# Side-chain chemistry of a minibinder against a putative pre-16S rRNA nuclease

The site on this putative pre-16S rRNA nuclease mixes nonpolar side chains with charged and amide groups across helices, a strand and loops. A binder must cover the greasy surface without stripping water from polar groups it cannot partner.

Target sequence: MRIMGLDVGTKTIGVALSDPLGWTAQGLTTIRRRNLAADLAALKELVRRYGVEELVVGLPRNMNGSLGPQAEAVRAFARHLQAEVGLPVHFFDERLTTVAAGRVLLEADLSRRRRRQVIDQVAATYILQGYLDRLGQNGV

Starting minibinder, 88 residues: MKVLLDIEYNAYIEDGKLHKLPKQKIYVDVPPGEEEFPVKITVEIDGETFSRKVVVPPEGDYIFVFPFTTKKGKKITIIQLTKVEEIQ

Co-folded model of the target and the binder:
Amino acid sequence: MRIMGLDVGTKTIGVALSDPLGWTAQGLTTIRRRNLAADLAALKELVRRYGVEELVVGLPRNMNGSLGPQAEAVRAFARHLQAEVGLPVHFFDERLTTVAAGRVLLEADLSRRRRRQVIDQVAATYILQGYLDRLGQNGV
Amino acid sequence: MKVLLDIEYNAYIEDGKLHKLPKQKIYVDVPPGEEEFPVKITVEIDGETFSRKVVVPPEGDYIFVFPFTTKKGKKITIIQLTKVEEIQ
Repeated sequence: MRIMGLDVGTKTIGVALSDPLGWTAQGLTTIRRRNLAADLAALKELVRRYGVEELVVGLPRNMNGSLGPQAEAVRAFARHLQAEVGLPVHFFDERLTTVAAGRVLLEADLSRRRRRQVIDQVAATYILQGYLDRLGQNGV
Repeated sequence: MKVLLDIEYNAYIEDGKLHKLPKQKIYVDVPPGEEEFPVKITVEIDGETFSRKVVVPPEGDYIFVFPFTTKKGKKITIIQLTKVEEIQ
């Protein structure tokens, strides 16, 4: 069963994919956002290509745990996505500071060659791996 | 066949700080024709061991992101850039 993880940003969507056994999340690609219809079409093609059966979307929260405008935009996108692909879409709750801090630290630490691809995909991979771990499918 | 998992970048984030870890190489004997195979990755941080089973094909470049909770209750995130390649 393949599960796709998404980090929906304002300018990009980070995409991760699970292995068929549901143990490990792996960064797949980054979608450059254009408009809702184009974004959904790109995701639908990935869903078809990789045989995705479930999606998980990161739900950004403020450090105090509240939802802000970004989270509401992500919820709206997820509703459109679910309608477009006809698959279960779940949320994985995340703290904005943890993801943002990790991204900044990695940007400072990585070589220029690796920086862009790695950073865009790490958040999606974090979201998907966290979701897989909650399912208990990776027993260590 | 023999497969190498070359963990070329290894680090963890704790309390908003990045800490580098030693690079690792893991050698695995895999039956010929396997499309994907399991590997156990183990990382030691401050005397505590963290392990994950990953399933990978015999080639590719992978980003792994492993959240853990330490014995003291601290949340850490291990980040690895791993090259997988078939060798002799």

All structures and shifts in binding described here are computed, and none has been checked by experiment. Each mutant is made from and compared with the working design, the best so far. Replaced residues always belong to the binder.

## 1. Phe64 to Leu, Val65 to Ser, Phe66 to Gly

The predicted loss is large, and the binder cannot be placed reliably. Originally, Phe64 lies against target Thr24 and Gln26, and Val65 against target Val122, Thr125 and Tyr126. Serine sacrifices nonpolar surface and glycine may loosen the strand, but their effects cannot be separated.

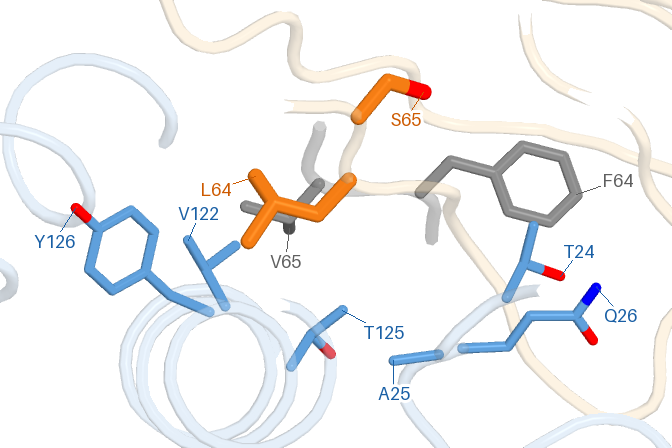
Phe64 to Leu and Val65 to Ser, with old side chains gray, new ones orange, and target residues, including Gln26 and Tyr126, blue. Here and below, any dashes link polar atoms that lie close in one sampled model; the text goes by what most predictions agree on, which may be fewer bonds.

## 2. Ile63 to Thr

Predicted binding is essentially unchanged, so isoleucine stays. It contacts target Val118 and Gln121, whereas threonine meets Val122 in a shifted pose. Both are β-branched and suit a strand, which may explain the tolerance.

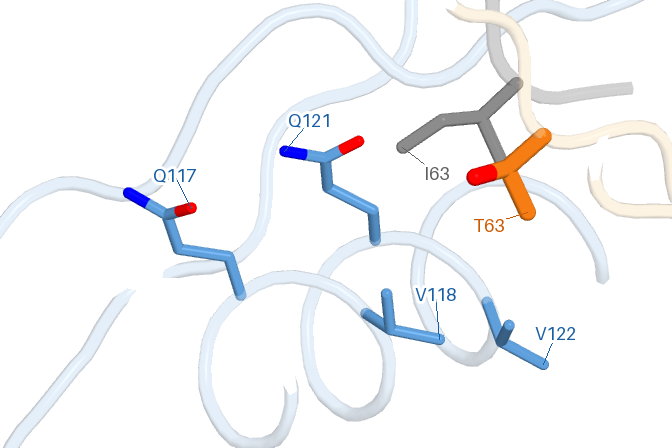
Ile63 to Thr beside target Val118, Gln121 and Val122.

## 3. Glu36 to Met, Val65 to Gln

This mutant is far inferior by the score and has no dependable pose. Methionine cannot keep Glu36's salt bridge to target Arg2, and glutamine brings a long polar group to where valine meets target Val122 and Tyr126. Either could be responsible.

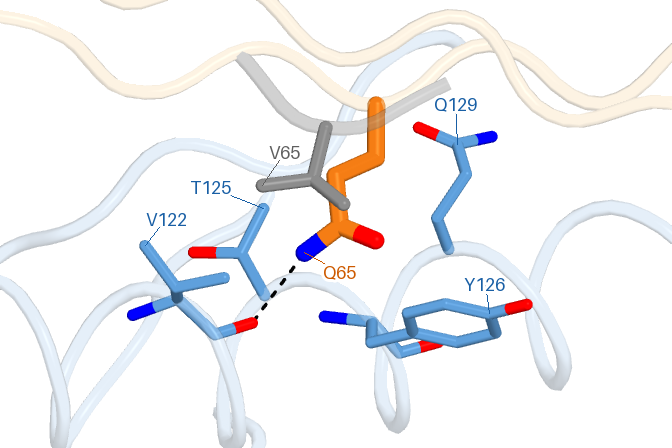
Val65 to Gln near target Val122, Thr125 and Tyr126.

## 4. Val54 to Ile, Glu85 to Arg

Predicted affinity is higher, and both replacements enter the working design. Isoleucine keeps valine's contact with target Thr24 while offering more nonpolar surface; position 85 has no lasting contact before or after. The pose shifts, taking binder Tyr9 from target Asp109 and Leu110 to Val104, Glu107 and Ala108. Neither replacement can be credited alone.

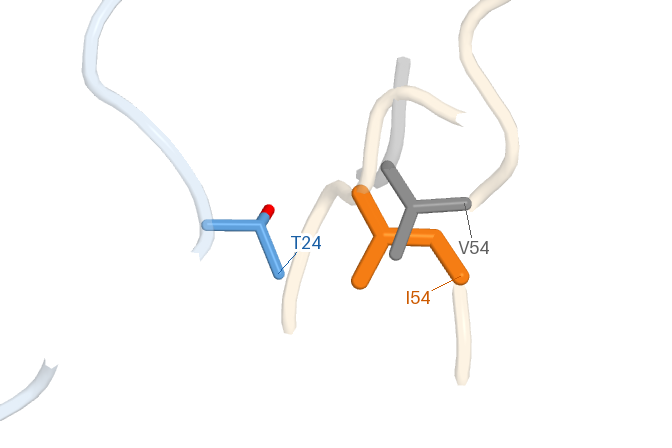
Val54 to Ile next to target Thr24.

## 5. Ile63 to Asp, Phe66 to Ser, Thr77 to Tyr

Predicted binding is sharply reduced, leaving the pose uncertain. In the working design, Ile63 rests on target Val118, Gln121 and Val122, and its backbone hydrogen-bonds to that of Gly27. Burying aspartate there is probably costly, although removing Phe66 or crowding target Tyr126 with Tyr77 could also contribute.

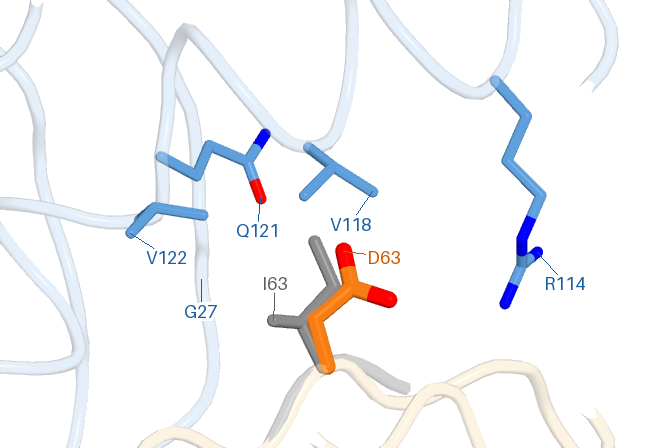
Ile63 to Asp among target Gly27, Val118, Gln121 and Val122.

## 6. Ile79 to Phe

The result is a predicted loss. Isoleucine touches target Val104 and Val122, but phenylalanine keeps only Val122, and binder Val65 loses its own contact with that residue. The rigid ring seems to disturb its neighbour's packing.

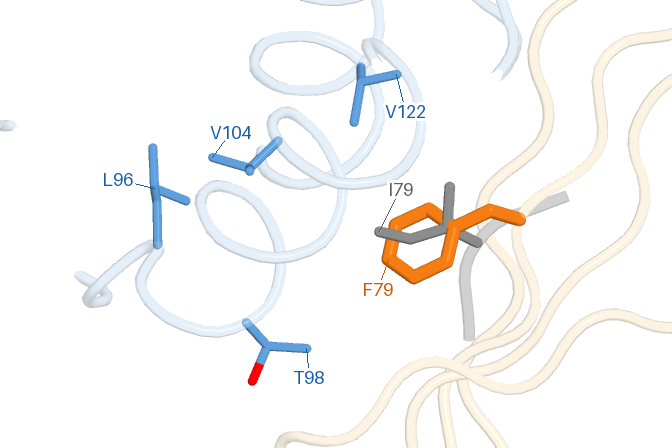
Ile79 to Phe with target Val104 and Val122.

## 7. Gly16 to Trp

Predicted affinity is lower. This loop glycine's backbone hydrogen bond to target Arg103 gives way to tryptophan contacts with Thr98, Ala101, Gly102 and Leu105. Meanwhile binder Tyr9 leaves target Val104, Glu107 and Ala108, so the new packing apparently fails to repay what it displaces.

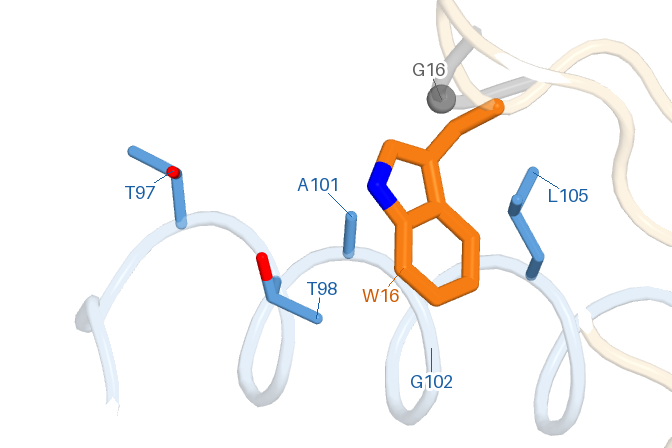
Gly16 to Trp near target Thr98, Ala101 and Leu105, with the old binder superimposed on the new pose.

## 8. Pro31 to Glu, Val55 to Pro, Arg85 to Ile

The mutant is inferior by the score. Val55 sits against target Asp19 and Trp23, which proline only grazes, and binder Glu36 loses its salt bridge to target Arg2. Proline lacks a backbone NH and may distort the strand. Positions 31 and 85 make no steady contact, though indirect effects remain possible.

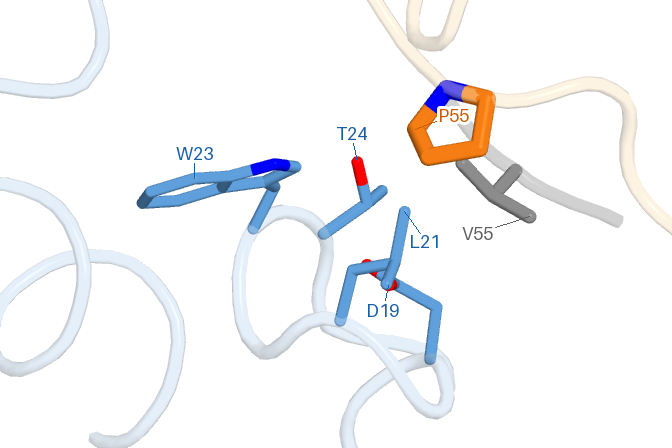
Val55 to Pro beside target Asp19, Leu21 and Trp23.

## 9. Ile63 to Arg, Phe66 to Met

Predicted binding is reduced. In a shifted pose, arginine keeps contact with target Val118 and hydrogen-bonds to Gln121 and, through the backbone, Gln26, but loses Val122 and the backbone pairing with Gly27. Methionine gives up Phe66's glancing contacts. The new polar bonds appear insufficient compensation.

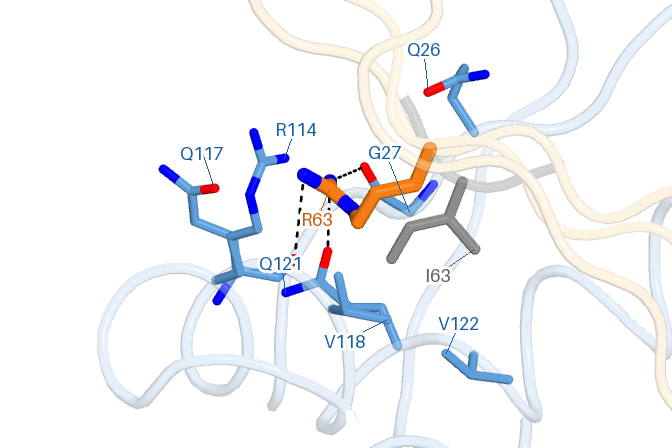
Ile63 to Arg with target Gln26, Gly27, Val118 and Gln121.

## 10. Val55 to Lys, Phe64 to Leu, Phe66 to Ser

A large predicted loss follows, with no trustworthy model of the complex. Lysine puts a charge where valine covers target Trp23 and Asp19, while the rings near target Gln26 and Thr24 disappear. Lost nonpolar packing is a plausible cause, but no single replacement is isolated.

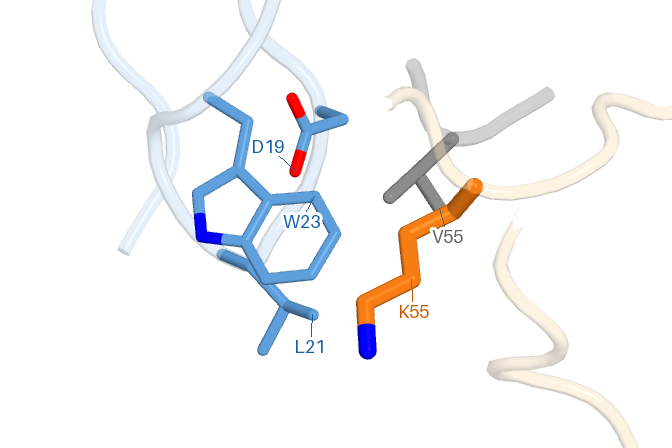
Val55 to Lys near target Asp19, Leu21 and Trp23, with the mutant superimposed on the earlier pose.

## 11. Pro67 to Glu

Here predicted affinity is lower. Proline lies against target Gln129, whereas glutamate hydrogen-bonds to Tyr126. Farther away, binder Tyr9 and Ile13 lose packing against the target. The new bond probably does not offset these losses and the cost of partly dehydrating a carboxylate.

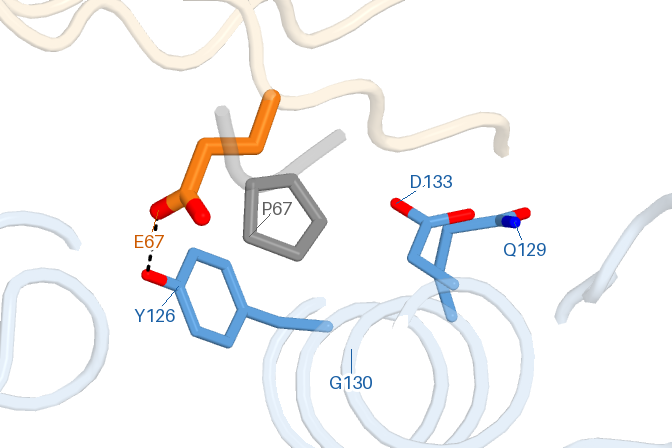
Pro67 to Glu beside target Tyr126 and Gln129.

## 12. Tyr62 to Val, Val65 to Leu

Together these give a predicted loss. Val62 scarcely reaches target Gln26, on which tyrosine rests, and Leu65 keeps target Thr125 and Tyr126 but loses Val122. Binder Thr77 and Ile79 also lose packing, although binder Asp61 gains a salt bridge to target Arg114. Shape may therefore matter alongside hydrophobicity.

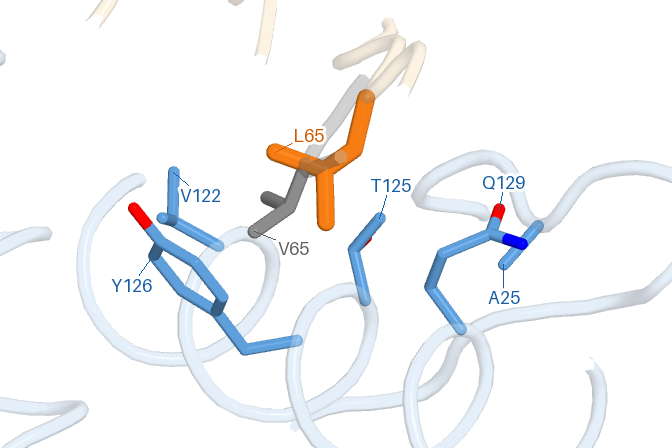
Val65 to Leu with target Val122, Thr125 and Tyr126.

## 13. Phe64 to Leu

Predicted affinity is about the same, and phenylalanine is retained. Its contact with target Gln26 becomes a light touch by leucine, and binder Tyr9 returns to target Asp109 as the pose shifts. This tolerance suggests that the large losses of mutants 1 and 10 depend on their other replacements.

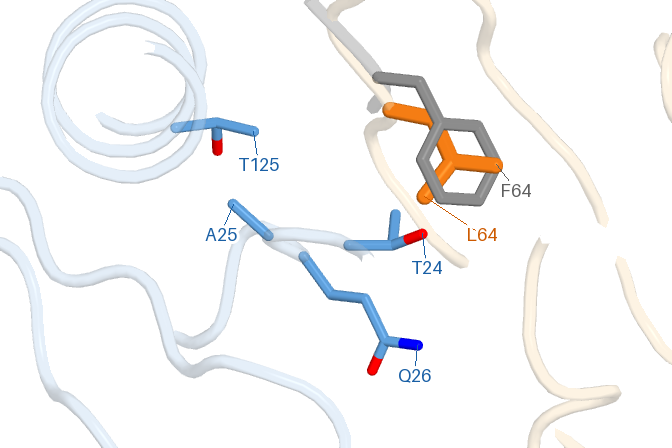
Phe64 to Leu near target Thr24, Gln26 and Thr125.

## 14. Pro38 to Trp, Arg52 to His

Predicted binding is greatly reduced. The binder adopts a different pose, with Trp38 on target Arg2 and Pro20, and His52 hydrogen-bonded to target Gln26. Arg52's salt bridge to target Asp133 is gone, as expected for a shorter, mostly neutral histidine. Either that loss or tryptophan's bulk could drive the rearrangement.

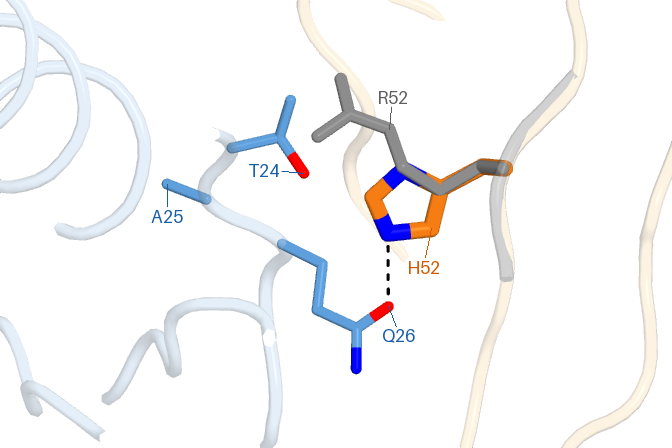
Arg52 to His near target Thr24 and Gln26, with the old binder superimposed on the new pose.

## 15. Glu8 to Pro

This mutant is superior by the score and becomes the working design. Neither residue holds a steady target contact here, and binder Leu18 loses its contact with target Glu107, so the interface does not explain the gain. Proline might stiffen the loop.

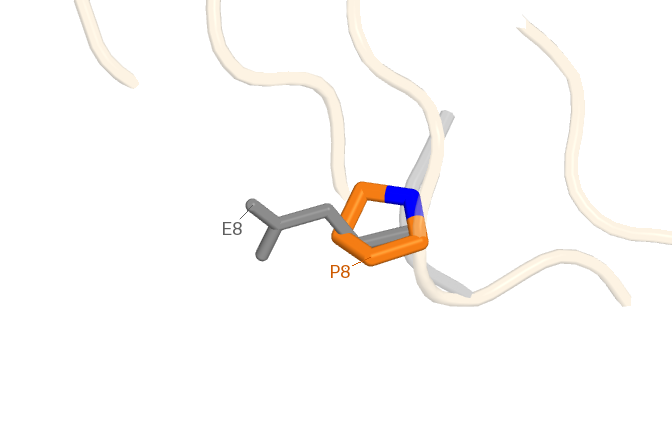
Glu8 to Pro, with no target residue near enough to draw.

## 16. Thr77 to Val, Leu81 to Phe, Glu86 to Lys

The combination gives a predicted gain and is kept. Valine preserves threonine's contact with target Tyr126, with a methyl in place of the hydroxyl. Phenylalanine settles on target Ala108 and Val118, which leucine only brushes, while position 86 still has no lasting contact. Packing grows around target Leu21 and Trp23, although the salt bridge to target Arg2 is lost. Better nonpolar coverage may explain the gain, but the credit cannot be divided.

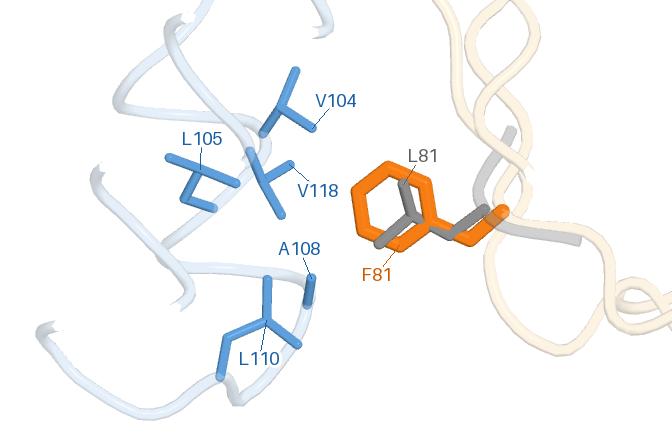
Leu81 to Phe among target Val104, Ala108 and Val118.

## What the predictions favor

The best design overall is mutant 16, far superior to the start by the score. It carries Glu8 to Pro, Val54 to Ile, Thr77 to Val, Leu81 to Phe, Glu85 to Arg and Glu86 to Lys.

Final sequence: MKVLLDIPYNAYIEDGKLHKLPKQKIYVDVPPGEEEFPVKITVEIDGETFSRKIVVPPEGDYIFVFPFTTKKGKKIVIIQFTKVRKIQ

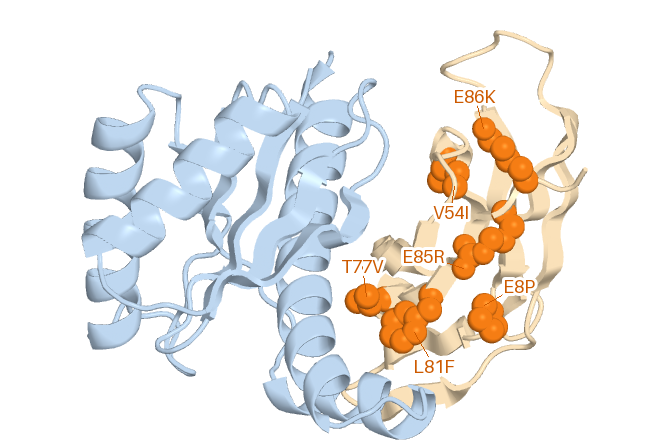
The final complex, with the target pale blue, the binder pale orange and side chains that differ from the start as orange spheres.

The predictions favor uncharged, β-branched residues at the centre of the interface. Binder Ile63 pairs its backbone with target Gly27 and covers Val118 and Gln121, with threonine tolerated in the starting design. Binder Val65 fits against target Val122, Thr125 and Tyr126.

Around them, the models favor nonpolar coverage: binder Ile54 and Val55 over the target loop bearing Trp23 and Thr24, Pro67 on target Gln129, Val77 on target Tyr126, and Phe81 on target Ala108 and Val118. Binder Tyr62 and Phe64 cover target Gln26, though leucine also serves at 64. Salt bridges join binder Arg52, Lys20 and Lys75 to target Asp133, Glu107 and Glu94, respectively. In the binder's loops, proline is preferred to glutamate at 8, and glycine to tryptophan at 16.

Phenylalanine at 79 and glutamate at 67 are each disfavored alone. With less certainty, because they appear only in combinations, the predictions also argue against charge at 63, polar or longer side chains at 65, proline or lysine at 55, and giving up Arg52 or Phe66.